The target is a DUF3304 domain-containing protein from Rhodocyclales: MTTFNTRTTCGRMFMALILSVGISACGAGEPQSVGLTEIAYNYSQESFAWVKVNGKTVGTALEAVVPGAVGGGGSMCCFMLPVGTKQVEVYFEPAEGDGYTLTATIEKWWPDLAHYGVVHILPGRKVVMQVTPSAPLPRKDLLEAQQRALGLPVGTLFQMWSAGPRERIDGKE

The starting design is a 75-residue minibinder: MILTDDTVFTKKEMKKILFAFNGILKVLQAINPENTENTSEFNSLAFKPGDKGKMTVKDAKRLLDILIRYAEESQ

The site spans several target strands and their adjoining loops. The binder's first helix lies against target Trp50, Glu93 and a patch around Ala49, Ala61 and Ala95, while its second meets the strand from Lys56 to Thr60 and the loop bearing Met76. All structures and binding effects here are computed estimates that await experimental testing.

Problem: Binder Asn43 hydrogen-bonds to the target's Ser75 backbone, and Phe47 rests on target Thr57 through Thr60 and Met76. Would binding be better or worse after N43R/F47H?

Solution: Better, by prediction, and both substitutions carry forward. His47 keeps the ring's contacts and adds a hydrogen bond to target Thr60, while Arg43 meets target Gly74. A polar ring may suit this threonine-bearing strand, though either substitution could be responsible.

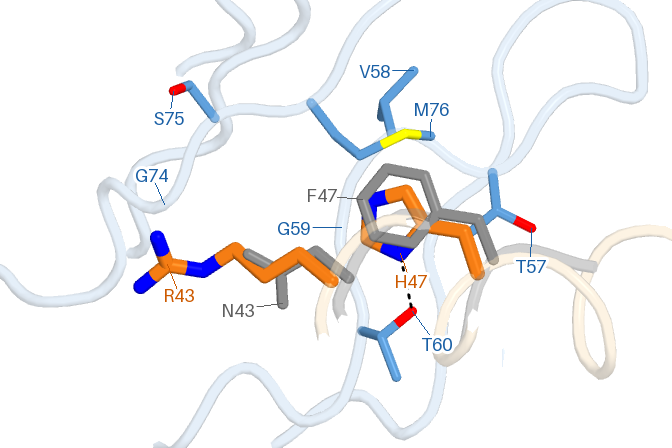
F47H and N43R near target Thr57, Thr60, Gly74 and Met76, with old side chains gray, new ones orange and target residues blue. The close-ups each come from a single predicted structure, whose polar contacts are dashed; the discussion ignores those that don't recur across predictions.

Problem: Binder Lys15 forms a salt bridge with target Glu93 and bonds to the Pro94 backbone; Arg43 touches target Gly74. Is binding preserved in the K15V/R43T variant?

Solution: No, predicted binding falls sharply. Val15 retains only the contacts with target Ala49 and Ala95, and Thr43 meets target Ser75 and Met76. Losing lysine's reach and charge is a likely cause.

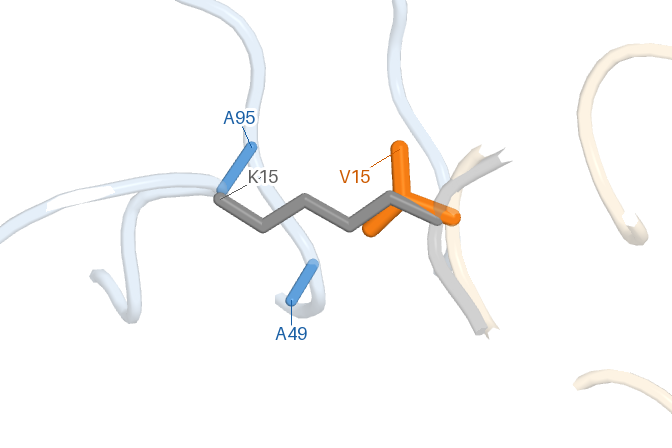
K15V beside target Ala49 and Ala95, with the binders overlaid.

Problem: Binder Met14 lies against target Trp50, and Ser44 grazes target Met76. Does M14Y/S44D strengthen or weaken the complex?

Solution: It greatly weakens the modelled complex. Both positions keep their neighbours, but binder His47 loses its backbone bond to target Thr57. A rigid ring, or a charge beside methionine, may disturb the fit.

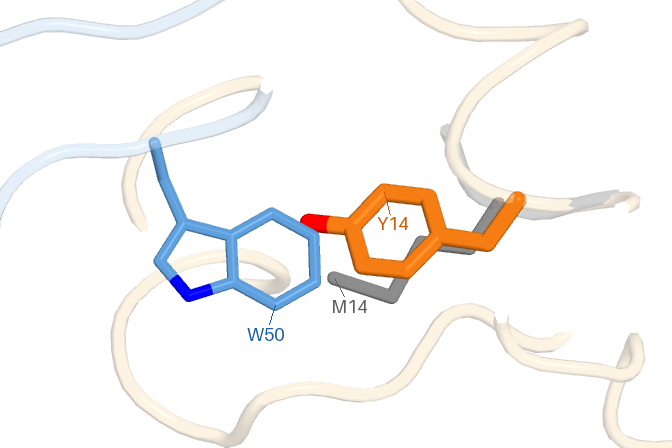
M14Y beside target Trp50.

Problem: Binder Phe19 nestles among target Ser47, Phe48, Ala49, Ala61, Glu63 and Ala95; Arg43 touches target Gly74. Is F19V/R43N a stronger binder, a weaker one, or unchanged?

Solution: Much weaker, by prediction, with no reliable binding position. Asn43 was present in the starting design, so suspicion falls on valine being too small to replace the ring.

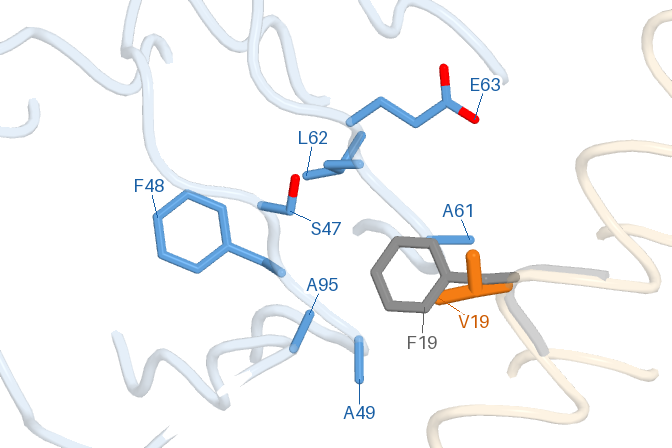
F19V among target Phe48, Ala49, Ala61 and Ala95.

Problem: Binder Asn22 bonds to the target's Ala61 backbone, and His47 to target Thr60. Would N22Y/H47T hurt binding?

Solution: No real effect is predicted, and the variant is not kept. Thr47 touches only target Thr57 and Met76, while Tyr22 covers target Thr60 and Ala61, perhaps offsetting the loss.

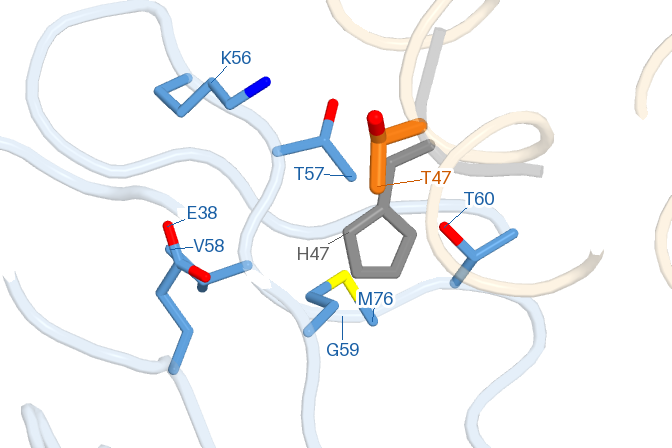
H47T near target Thr57, Thr60 and Met76.

Problem: Binder Arg43 touches target Gly74, while Asp51 pairs with target Lys56 and hydrogen-bonds to Thr57. What is the expected effect of R43L/D51M?

Solution: Binding is expected to diminish greatly, and the binder cannot be placed with confidence. Methionine cannot reproduce aspartate's polar bonds, which probably contributes.

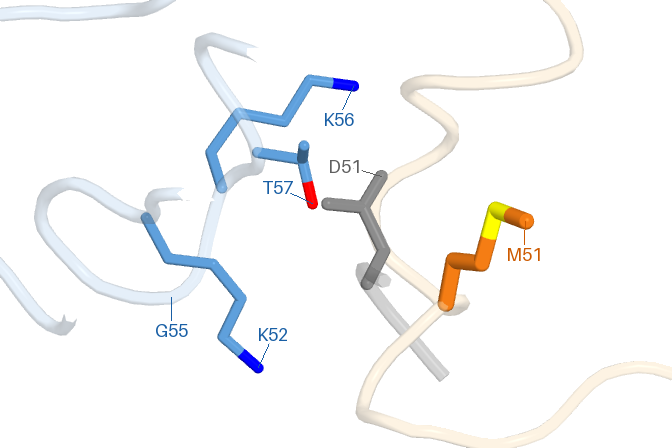
D51M near target Lys52, Lys56 and Thr57, with the binders overlaid.

Problem: Binder Phe19 covers the patch around target Ala61, and the Gly50 backbone bonds to target Lys52. Would binding be better or worse after F19H/G50W?

Solution: Far worse, the prediction suggests, with no dependable arrangement. Histidine may be too polar for the patch, and tryptophan may crowd the target strand.

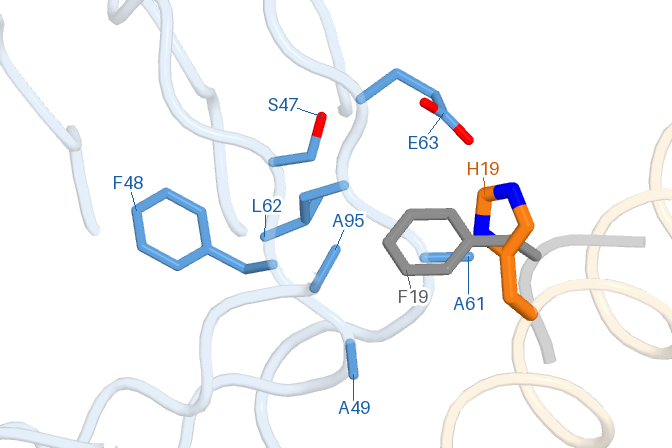
F19H among target Phe48, Ala61, Glu63 and Ala95.

Problem: Binder Lys11 forms a salt bridge with target Glu93, and Leu18 touches target Trp50 and Thr60. Is binding preserved in K11E/L18F?

Solution: No, computed binding is greatly reduced. Phe18 keeps leucine's partners, but Glu11 puts a negative charge near target Glu93, making repulsion the likelier explanation. Binder His47 also loses its bond to target Thr60.

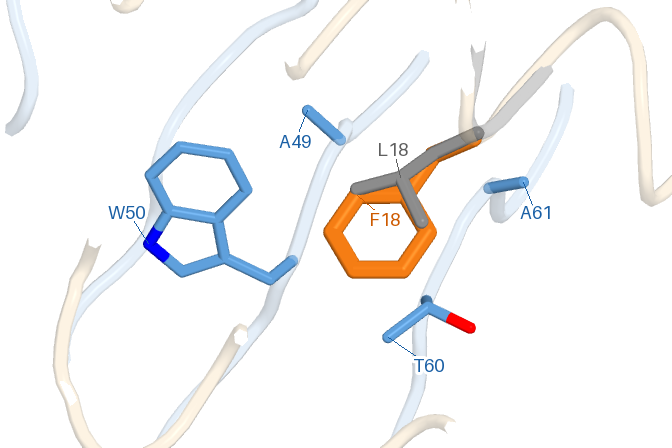
L18F beside target Trp50 and Thr60.

Problem: Binder Phe19 sits against target Phe48 and its neighbours, and Arg43 against target Gly74. Does F19Y/R43H strengthen or weaken the complex?

Solution: It is predicted to weaken it severely, leaving no trustworthy structure. Tyrosine's hydroxyl may be hard to accommodate, although His43 could share the blame.

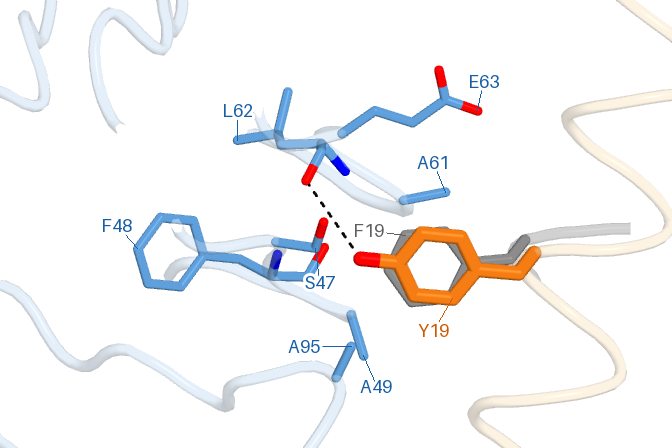
F19Y among target Ser47, Phe48, Ala61 and Glu63.

Problem: Binder His47 runs along target Thr57 through Thr60, and Asp51 pairs with target Lys56. Does H47L/D51N count as stronger, weaker or unchanged?

Solution: Weaker, as computed. Leu47 touches only target Thr57 and Met76; Asn51 keeps its bonds to target Thr57 but loses the salt bridge. Similar losses at position 47 were tolerated in N22Y/H47T, so the missing charge may matter more.

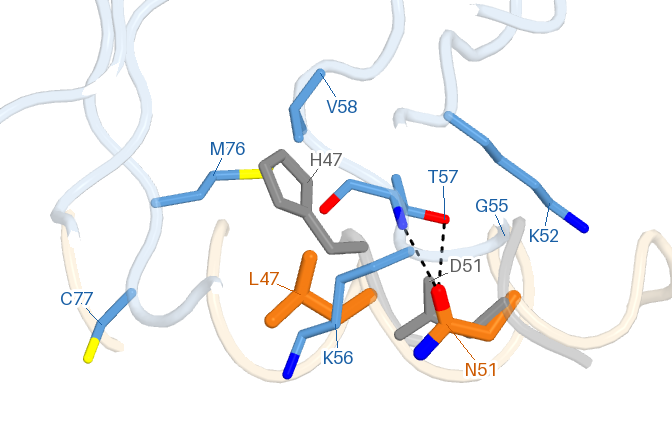
H47L and D51N near target Lys56, Thr57 and Met76.

Problem: Binder Ser44 only brushes target Met76, and Gly50 offers just a backbone bond to target Lys52. Would S44A/G50A hurt binding?

Solution: No, it is predicted to help, and this becomes the best design so far. Ala44 rests on target Met76, while Ala50 keeps the backbone bond and reaches target Trp50 and Thr57. The methyl groups plausibly fill small gaps, and alanine also favors helices.

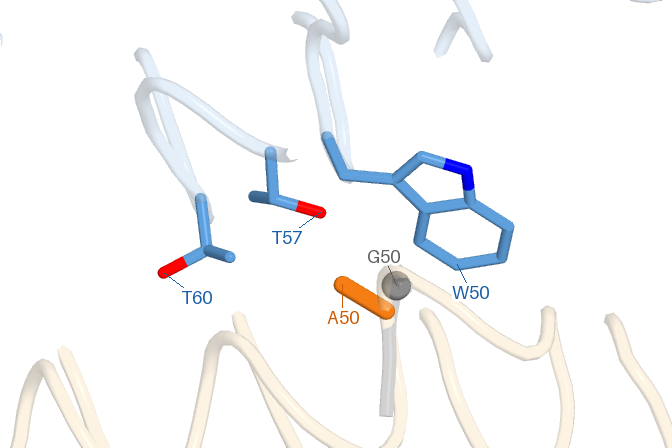
G50A beside target Trp50, Thr57 and Thr60.

Problem: Binder Asn38 has no lasting target contact, and Ser40 skims target Met76. What effect is expected from N38Q/S40Y?

Solution: Essentially none on predicted binding, so neither substitution is kept. Gln38 remains unengaged, and Tyr40 leans on target Met76 without evident benefit.

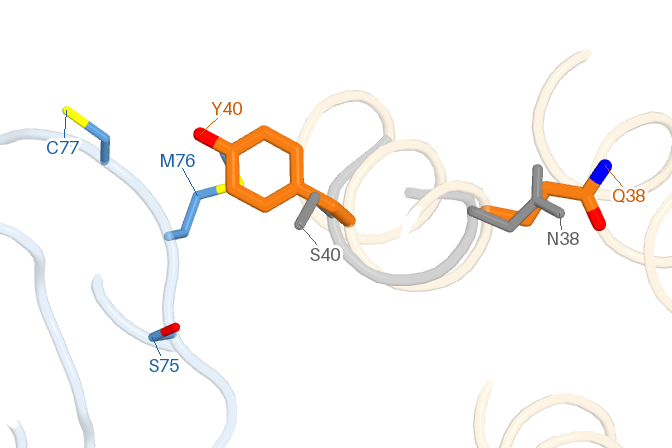
S40Y and N38Q with target Ser75, Met76 and Cys77.

Problem: Binder Phe19 covers target Ala49, Ala61 and Ala95, while Ala46 scarcely reaches target Thr60. Would binding be better or worse after F19D/A46V?

Solution: Much worse in the prediction, which finds no convincing placement. Burying aspartate's charge against a largely nonpolar patch, near target Glu63, is probably costly.

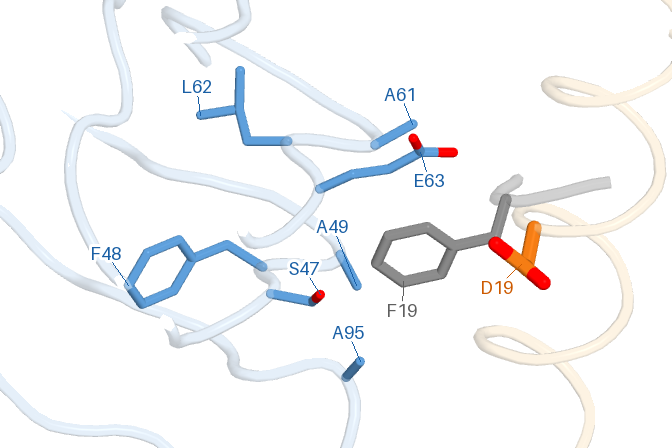
F19D among target Ala49, Ala61, Glu63 and Ala95.

Problem: Binder Phe19 occupies that same patch, and Ala50 touches target Trp50 and Thr57. Is binding preserved in F19Y/A50D?

Solution: No, predicted binding drops steeply and the binder shifts. Tyr19 keeps the ring's partners, while Asp50 trades contact with target Thr57 and its backbone bond for a salt bridge to target Lys52. These contacts do not readily explain so large a loss.

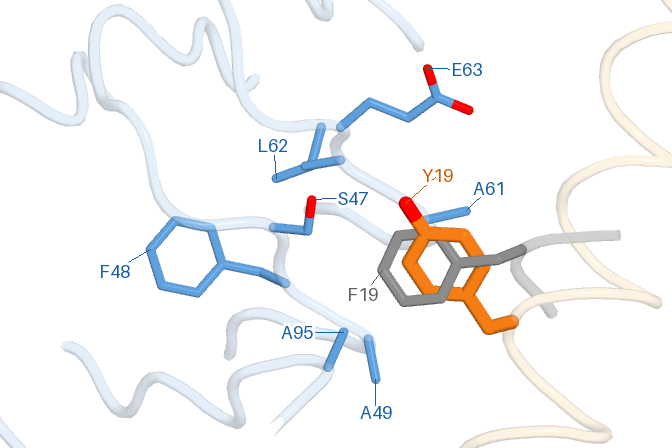
F19Y among target Phe48, Ala49, Ala61 and Ala95.

Problem: Binder Met14 rests on target Trp50, and Phe19 spans the patch between target Phe48 and Ala61. Does M14V/F19L strengthen or weaken the complex?

Solution: It markedly weakens the computed complex. Val14 hardly reaches target Trp50, and Leu19 retains only target Ala61 and Ala95. Hydrophobic character without enough reach seems insufficient.

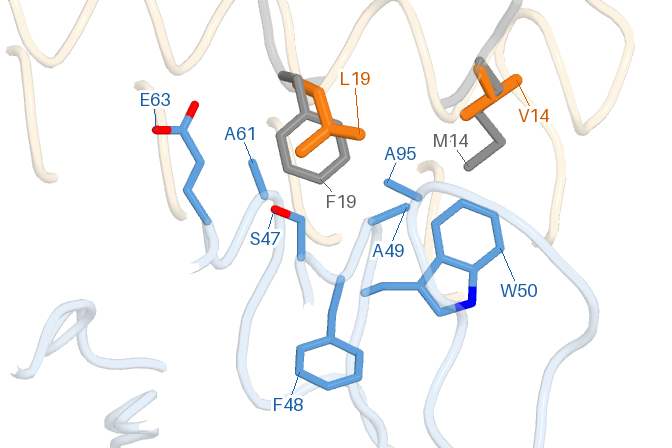
F19L and M14V near target Trp50, Ala61 and Ala95.

Problem: Binder Phe19 and Asn22 both touch target Ala61, with Asn22 bonding to its backbone. Is F19L/N22L stronger, weaker or unchanged?

Solution: Far weaker, by prediction, with no well-defined binding mode. Removing both the aromatic ring and a hydrogen-bonding amide may leave the first helix poorly anchored.

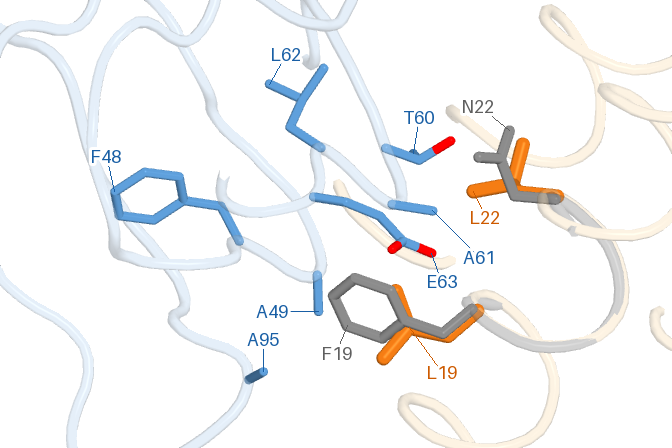
F19L and N22L near target Phe48, Thr60 and Ala61, with the binders overlaid.

Problem: Binder Ser40 lightly contacts target Met76, and Pro49 has no consistent partner. Would S40Y/P49A hurt binding?

Solution: No, it is expected to help, and both substitutions are kept. Tyr40 lies on target Met76 and bonds to the Cys77 backbone, while binder Ala49 makes no lasting contact. Since N38Q/S40Y changed little, replacing proline may matter, perhaps by relaxing the helix so tyrosine can form that bond.

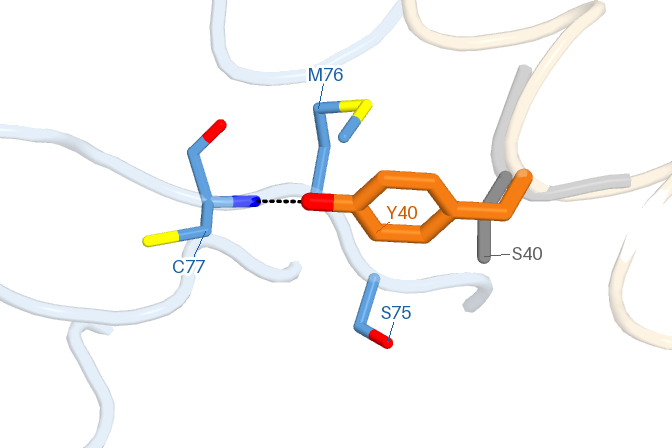
S40Y beside target Ser75, Met76 and Cys77.

Problem: Binder Met14 touches target Trp50, and Asp51 bonds with target Lys52, Lys56 and Thr57. What is the expected effect of M14K/D51R?

Solution: Binding is expected to diminish greatly, and the binder docks differently. Lys14 finds no stable partner, and Arg51 bonds instead to the target's Ala95 backbone. Lost nonpolar packing and repulsion from the target lysines are both plausible causes.

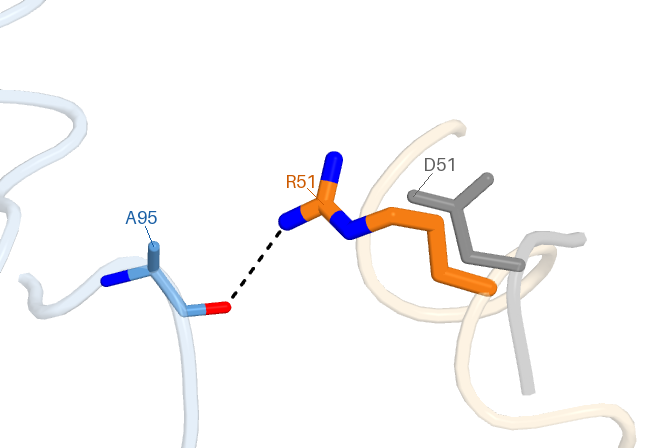
D51R with target Ala95, with the binders overlaid.

The best design overall carries S40Y/N43R/S44A/F47H/P49A/G50A and is predicted to bind far better than the start, with a confidently modelled interface: MILTDDTVFTKKEMKKILFAFNGILKVLQAINPENTENTYEFRALAHKAADKGKMTVKDAKRLLDILIRYAEESQ

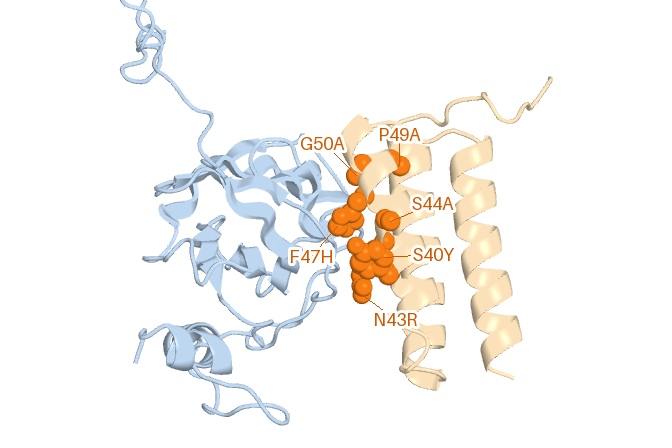
The final complex, with the target pale blue, the binder pale orange and side chains that differ from the start as orange spheres.

On the binder's first helix, the predictions favor positive Lys11 and Lys15 beside target Glu93, nonpolar Met14 and Leu18 against target Trp50, and phenylalanine at position 19. Every variant replacing Phe19 fares far worse, though each also carries a second substitution.

On the second helix, they favor negative Asp51 facing target Lys56 and Thr57, a polar ring at 47, which ends up bonding to target Glu38 and Thr57, and small alanines at 44 and 50. Tyr40 beside target Met76 is favored together with alanine in place of binder Pro49, while Arg43's own contribution remains unresolved. They argue against placing like charges near target Glu93 or Lys56, putting bulk or charge at binder position 50, and making position 19 smaller or more polar.